The binder covers an exposed strand of a thioredoxin domain-containing protein from Listeriaceae, together with the largely hydrophobic patch beside it. It is a minibinder of 89 residues. Every structure and every effect on binding described here is computed, not measured.

Target sequence: MAEQADFALYFFTPMCLGCQQAMKLVDLADETLENTLIGKMDLNYVPELAEQWEITNVPVLLSFKDGELAEVSYKLGNLIDVYEFLKK

Starting binder: GESFEIKLYPNGTMEAKVDDRLTMRLDVNGRLTATLRTKNGEVVIEGQADEEVVEEYKEAAKKGPNPELILAYFRLFRKEVRKARKLLQ

Folding the sequences together gives this model.
């Protein structure tokens, strides 16, 4: 049985110019999807996770399956890309 | 689906802002606090996570922030948010 991700993490920072728009797209996609679970985190509070997951920029979405990082996307400029990332 | 803004504090407390009205906290001892803003003021609901869950959180937290801790937090937190919303209907 193919399984969807257990959850996704959306990372932002207060100084990030594109993060507000990307967050709106994430919220809109999340409203359309029934089983998505998304945590939104200020990357400044978790530099250890940024290093561990090799996060190089914000905004970014990460998906997790079975407690493990599965995919990373920095392509958050349109609704379809965000929706497809969260759907899988 | 569901989304939360999350903060992990150095003392191990994890706080999630569910929406403009609902904030949930989980501290290192497993104490759960839901604060819901209503038109008539704040409603505070308190609970306690099971000892097994608390021990899992403590063990995972020794390594600092990690995916297992975040996943366990989300599963517990989502369940508690749903319970809190039902109690306030």
């Amino acid at each position: 049985m193919a399984e969807q991700a257990d959850f996704a993490l959306y990372f932002f920072t207060p100084m990030c110019l594109g993060c507000q728009q990307a967050m709106k797209l994430v919220d809109l996609a999340d409203e359309t999807l029934e089983n998505t679970l998304i945590g939104k985190m200020d990357l400044n509070y978790v530099p250890e996770l940024a290093e561990q997951w090799e996060i190089t920029n914000v905004p970014v979405l990460l998906s997790f399956k079975d407690g493990e990082l599965a995919e990373v996307s920095y392509k958050l400029g349109n609704l379809i890309d965000v929706y497809e990332f969260l759907k899988k | 689906g569901e989304s939360f803004e999350i903060k992990l504090y150095p003392n191990g407390t994890m706080e999630a802002k569910v929406d403009d009205r609902l904030t949930m906290r989980l501290d290192v001892n497993g104490r759960l606090t839901a604060t819901l803003r209503t038109k008539n003021g704040e409603v505070v609901i308190e609970g306690q996570a099971d000892e097994e869950v608390v021990e899992e959180y403590k063990e995972a937290a020794k390594k600092g922030p990690n995916p297992e801790l975040i996943l366990a937090y989300f599963r517990l937190f989502r369940k508690e948010v749903r319970k809190a919303r039902k109690l306030l209907q």

In the starting model, the binder's first strand pairs with the target's, E2, F4 and I6 forming backbone hydrogen bonds along target T36, I38 and K40. The binder's second helix lays P67, I70, L71, F74 and R78 across a surface that includes target F7, L9, L37, W53 and F64. All mutations are in the binder, and each variant is built on and compared with the incumbent, the best design so far.

The first variant combines E2M, at a residue whose backbone pairs with target T36 and I38, and F74Y, at a ring lying against target F7, L9 and L37 to G39. Predicted binding strength is far lower than for the starting design. No reliable pose emerges, so the new contacts are unknown. Burying a hydroxyl in a nonpolar patch may be costly, but its effect cannot be separated from that of E2M.

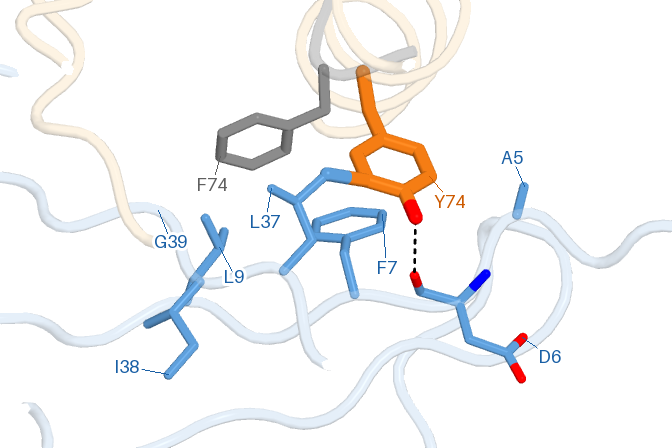
F74Y near target F7, L9 and L37, with the old side chain gray, the new one orange and target residues blue. Dashes in these pictures mark polar contacts in a single prediction; some don't hold up in repeat predictions, and the text doesn't count them.

Next, I6L alters a strand residue touching target G39 and M41, and P65S a loop residue resting on target L49. Incorporating both is expected to leave affinity about the same, and neither is kept. Leucine reproduces the isoleucine's contacts, including the backbone bond to target K40, while serine makes no lasting contact. The proline's packing appears dispensable in this setting.

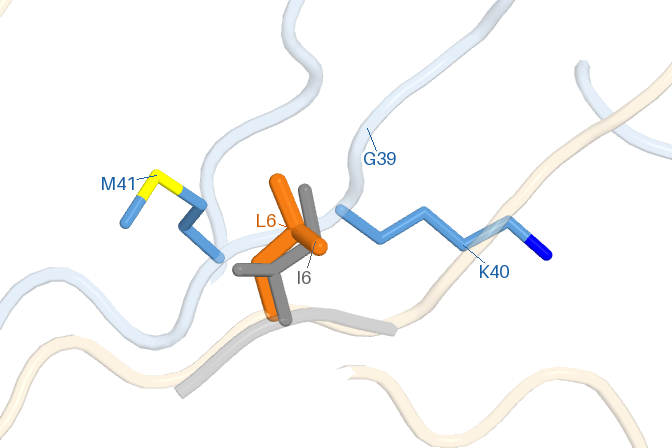
I6L beside target G39, K40 and M41.

I6L is then paired with P67A, which replaces a proline set against target W53 and F64 early in the second helix. The binder is now predicted to bind more readily, and this variant becomes the incumbent. A67 touches the same aromatic residues, and L6 retains its contacts with target K40 and M41. A methyl group may fit the aromatic surface more comfortably than the proline ring, although P67A is not tested alone.

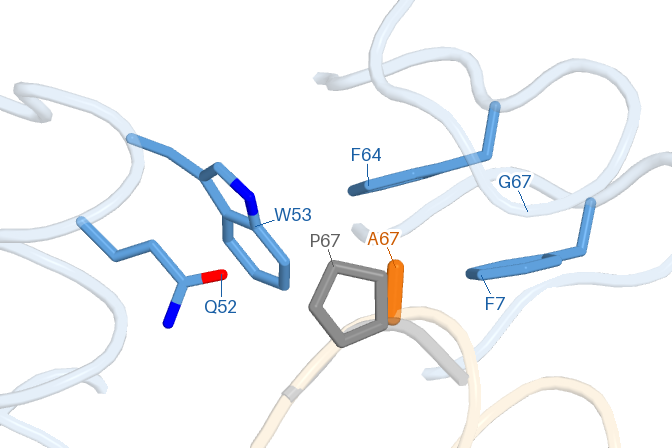
P67A with target W53, F64 and their neighbours.

F74M exchanges the ring that now contacts target F7 and L37 to G39 for a flexible thioether chain. When it is introduced into the incumbent, modelled binding improves, and the mutation is carried forward. Methionine keeps target F7 and L37 but gives up I38 and G39. The gain belongs to this mutation alone and may reflect an easier fit, since methionine stays hydrophobic while adapting its shape to the space between helix and target.

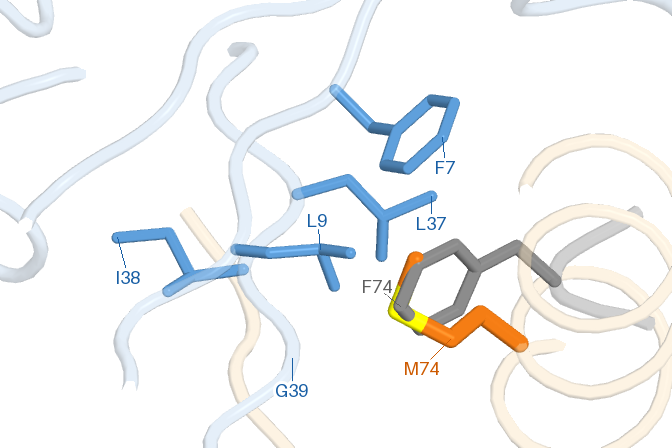
F74M near target F7, L9, L37, I38 and G39.

G1H and E2K change the binder's N-terminus, whose backbone bonds to target D30, L33, T36 and I38, while R78Y replaces an arginine that now hydrogen-bonds to target Q4. In this variant, the binder's predicted hold on the target is much weaker. The binder cannot be placed with confidence, so no contacts show which mutation is responsible.

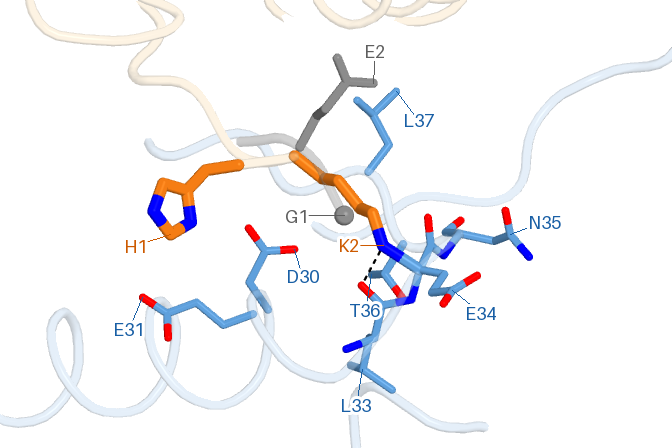
E2K and G1H near target D30, L33 and T36.

G1L puts a side chain on the glycine bonded to target D30, L33 and T36, and K7Y replaces a lysine lying against target Y45. The computed result is severely impaired binding. Here too the pose is uncertain, and the loss could arise at either end of the binder's strand.

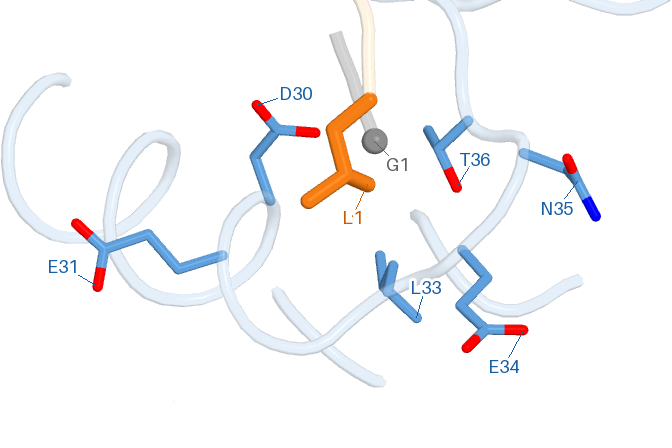
G1L near target D30, L33, E34 and T36.

S3L, K7H and R78L alter residues that contact target I38, Y45 and Q4, respectively. Binding strength in the model seems far lower than for the incumbent. L3 reaches target M23 and D30 as well as I38, but H7 leaves target Y45 and L78 only grazes target L37. The binder also loses a hydrogen bond from G1 to target D30 and the contact of L71 with target A5. The added nonpolar packing, partly against a charged aspartate, apparently does not repay these losses.

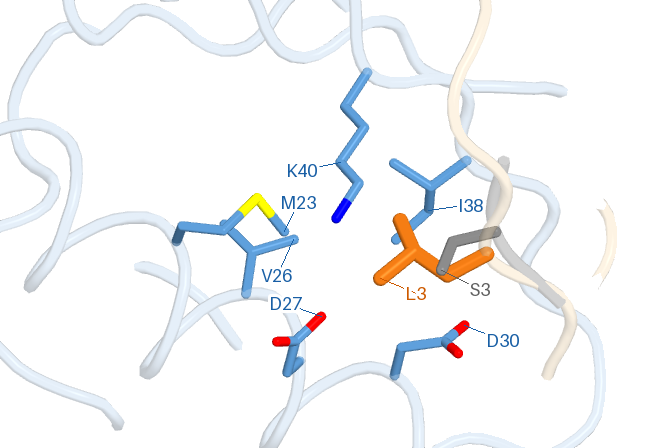
S3L among target M23, D27, D30 and I38.

Another variant joins E2T, at the position paired with target T36 and I38, to K7L, at the contact with target Y45. These mutations are predicted to reduce affinity sharply. Threonine preserves the backbone pairing and adds target L37, and the second helix gains some packing. However, L7 does not engage target Y45, G1 loses a hydrogen bond to target D30, and P65 leaves target E48 and L49. Loosening at the edges of the interface may outweigh the gains at its centre.

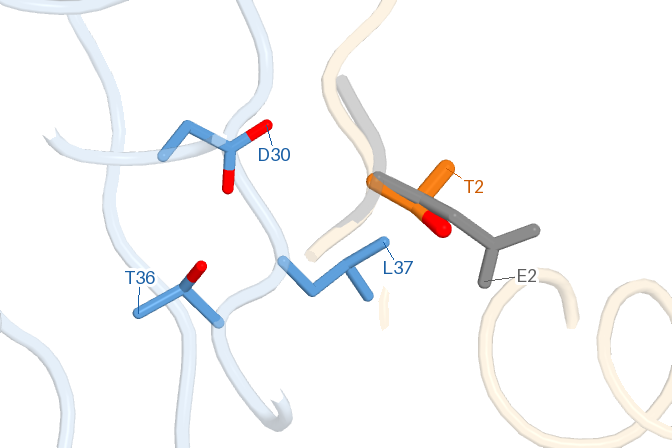
E2T beside target D30, T36 and L37.

E2M and K7V revisit the same strand contacts, this time with I70W at a helix residue nestled against target L9 and M41. With all three introduced, predicted binding declines steeply. No dependable pose is obtained. Tryptophan may be too large for the space under the helix, but the strand mutations could equally be responsible.

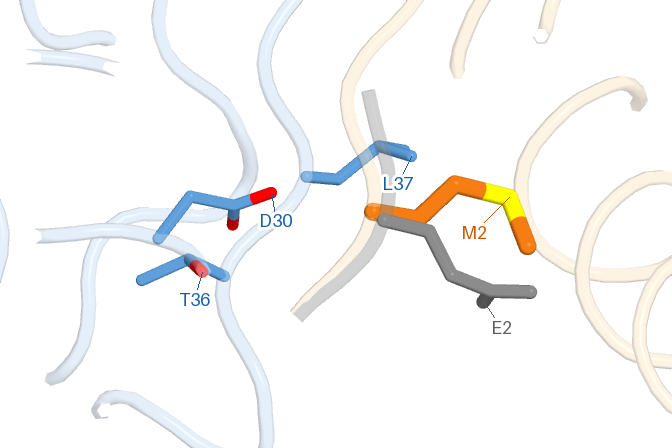
E2M near target D30, T36 and L37.

V53K lies in the binder's first helix, and E80F and A84V in its second, all at positions without stable target contact. In this variant, the modelled hold on the target is stronger, and all three mutations pass into the incumbent. None of the new side chains engages the target either, so the contacts do not explain the gain. An effect on the binder's own fold is possible.

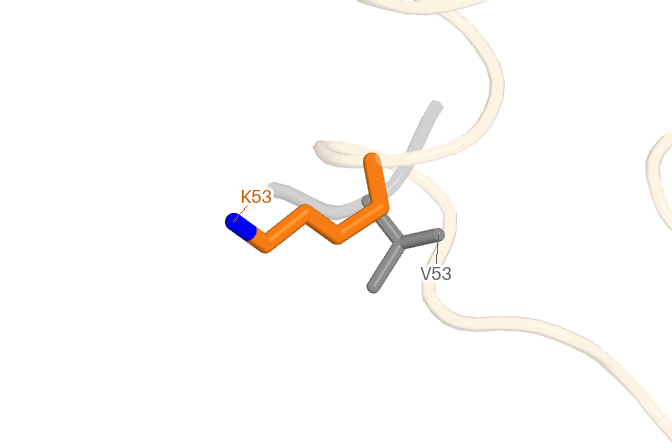
V53K in the binder, with no target residue close enough to be drawn.

N66H changes a loop residue that brushes target L49, and A67R changes the alanine against target W53 and F64. The model returns strongly impaired binding. H66 lies against target E48 and L49, while R67 contacts target Q52 and W53, with a backbone hydrogen bond to Q52, but no longer touches F64. Binder I70 and L71 gain contacts as G1, E5 and P65 lose them. This redistribution suggests that the larger side chains disturb the seating of the binder.

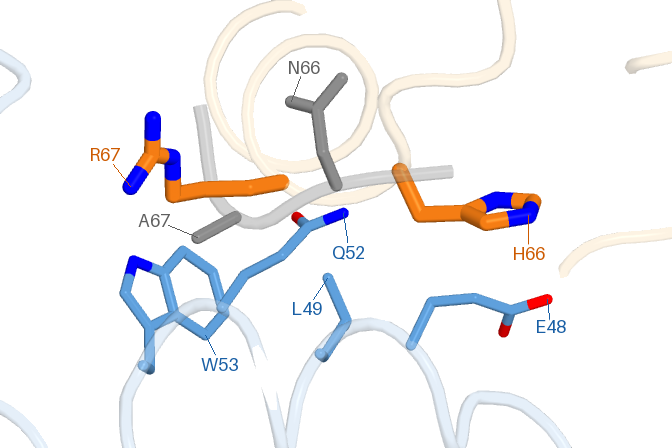
A67R and N66H near target E48, L49, Q52 and W53, with the old binder laid onto the new pose.

F4Y and L6F enlarge strand residues whose side chains meet target L37 and M41, respectively. Predicted binding strength falls far below that of the incumbent. The backbone pairing survives, F6 additionally reaches target L9 and G39, and A67 and I70 gain contacts. However, E5 loses target F12, and P65 loses target E48 and L49. Added bulk at the two positions together may displace neighbouring parts of the binder.

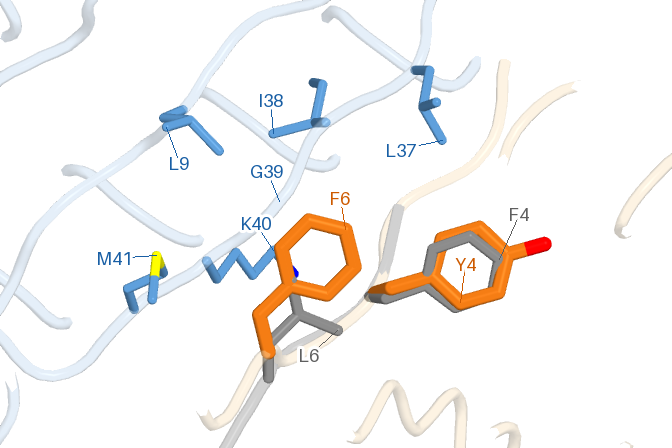
F4Y and L6F with target L9 and the strand from L37 to M41.

E2S alters the residue paired with target T36 and I38, R21V a loop residue with no regular target contact, and L71E a leucine resting on target F7. Incorporating them is expected to reduce affinity greatly. S2 keeps the pairing and adds a backbone hydrogen bond to target D30, and V21 remains unengaged. E71 sits against target W53, F64 and G67 instead of F7, while binder E5 and P65 lose their contacts. A carboxylate is costly to strip of water among aromatic residues, making L71E a plausible but unproven cause.

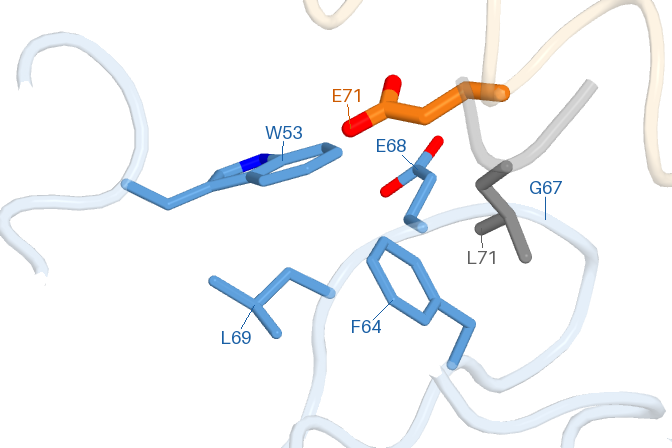
L71E near target W53, F64 and G67, with the old binder superposed on the new pose.

I70Y replaces the isoleucine against target L9 and M41, and R78M an arginine that now only skims target L37. The binder is predicted to bind much less readily. Its pose shifts, with Y70 lying on target L49 and M78 on target F7 and L37. New hydrogen bonds form to target D27 and D30, but binder G1, E5 and P65 lose contacts. As with tryptophan earlier, a large ring may not fit where I70 sits.

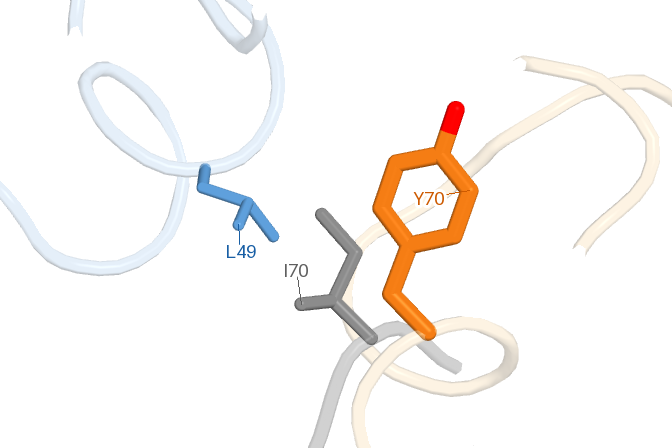
I70Y beside target L49, with the old binder laid onto the new pose.

G1L, L6Y and K7I change the glycine bonded to target D30 and L33, the leucine on target M41 and the lysine on target Y45. When they are introduced, computed binding holds roughly steady, and the incumbent stays. L1 makes only slight contact with target D30, E2 loses its backbone pairing, and F4 leaves target L37. At the other end, Y6 extends the pairing to target D42, I7 keeps target Y45, and L8 gains target V46. Gains at one end of the strand seem to offset fraying at the other.

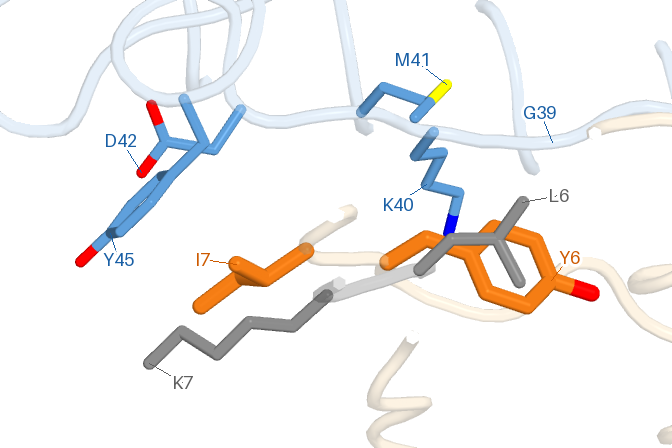
L6Y and K7I with target K40, M41, D42 and Y45.

S3T, E5K and P65L affect residues touching target I38, F12, and the E48 and L49 pair, respectively. In this variant, the predicted hold on the target is weaker. T3 adds a hydrogen bond to target D30 and L65 adds target V46, but K5 only grazes target F12 and K40, and I70 loses target M41. Placing a lysine near target K40 may introduce charge repulsion, though that mutation is not isolated.

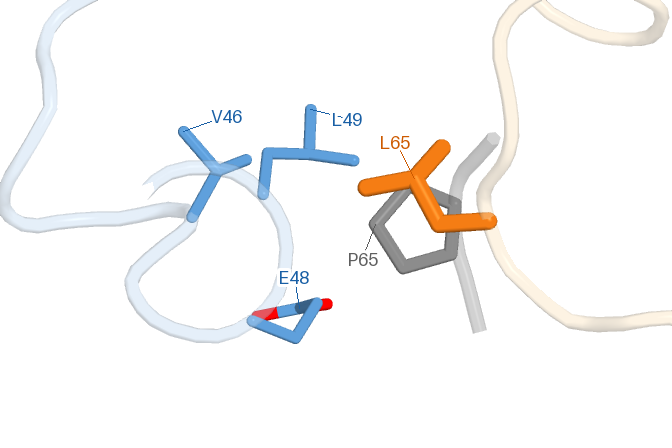
P65L beside target V46, E48 and L49.

F4Y adds a hydroxyl to the ring on target L37, and A67P restores the original proline against target W53 and F64. The calculation gives impaired binding. P67 keeps both aromatic contacts, whereas Y4 retains its backbone bonds but leaves target L37. Binder M74 gains packing while E5 and I70 lose some. The result fits a preference for either F4 or A67, without distinguishing them.

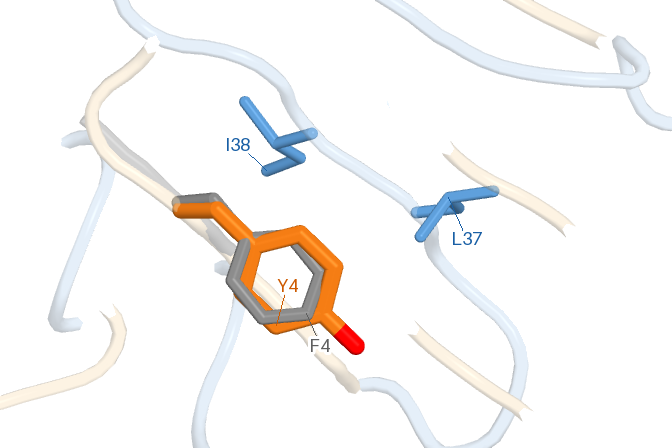
F4Y beside target L37 and I38.

V81A shortens a residue of the second helix that has no persistent target contact. Predicted binding strength seems level with the incumbent, and the mutation is not kept. Alanine likewise stays clear of the target. Elsewhere, E2 gains a backbone hydrogen bond to target D30 and E5 loses target F12, with little apparent net effect.

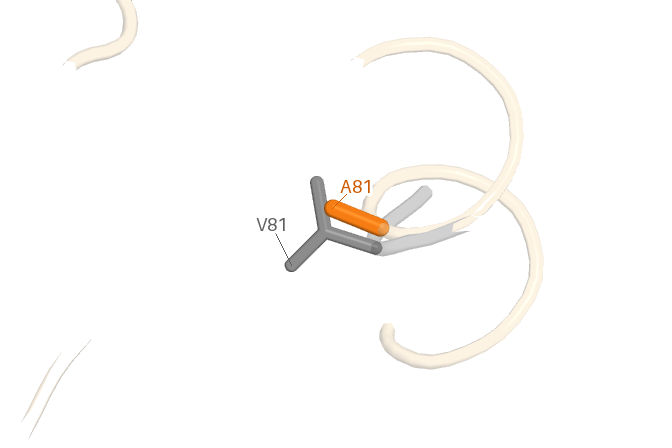
V81A in the binder, with no target residue near enough to be shown.

The best design overall carries I6L, V53K, P67A, F74M, E80F and A84V. Its interface is modelled with confidence, and its predicted binding is far better than that of the starting design.

Final binder: GESFELKLYPNGTMEAKVDDRLTMRLDVNGRLTATLRTKNGEVVIEGQADEEKVEEYKEAAKKGPNAELILAYMRLFRKFVRKVRKLLQ

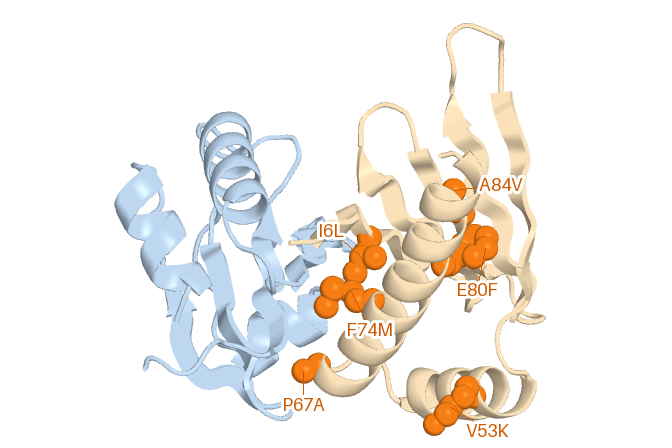
The final complex, with the target pale blue, the binder pale orange and the side chains that differ from the start as orange spheres.

The predictions favor a binder that pairs a strand with target T36, I38 and K40 and covers the adjacent hydrophobic patch with a helix. On the strand, they favor F4 against target L37, leucine at position 6 against target M41, and a side chain at position 7 that stays on target Y45, as lysine and isoleucine do. G1 and E2 are the safer choices at the N-terminus. Every variant that changes E2 fares much worse, though always alongside other mutations, and replacing G1 is tolerated only in a variant that extends the pairing at the strand's other end.

On the helix, the predictions favor nonpolar side chains of modest size: A67 against target W53 and F64, I70 against target L9 and M41, L71 against target F7, and M74 against target F7 and L37. Only the methionine is established by a single mutation, and K53, F80 and V84 help as a group for reasons the contacts do not reveal. The combined variants argue against charge at binder positions 67 and 71, large rings at 70, tyrosine at 4 and replacement of R78. Extra contacts alone are a poor guide, since several variants gain them while predicted binding falls.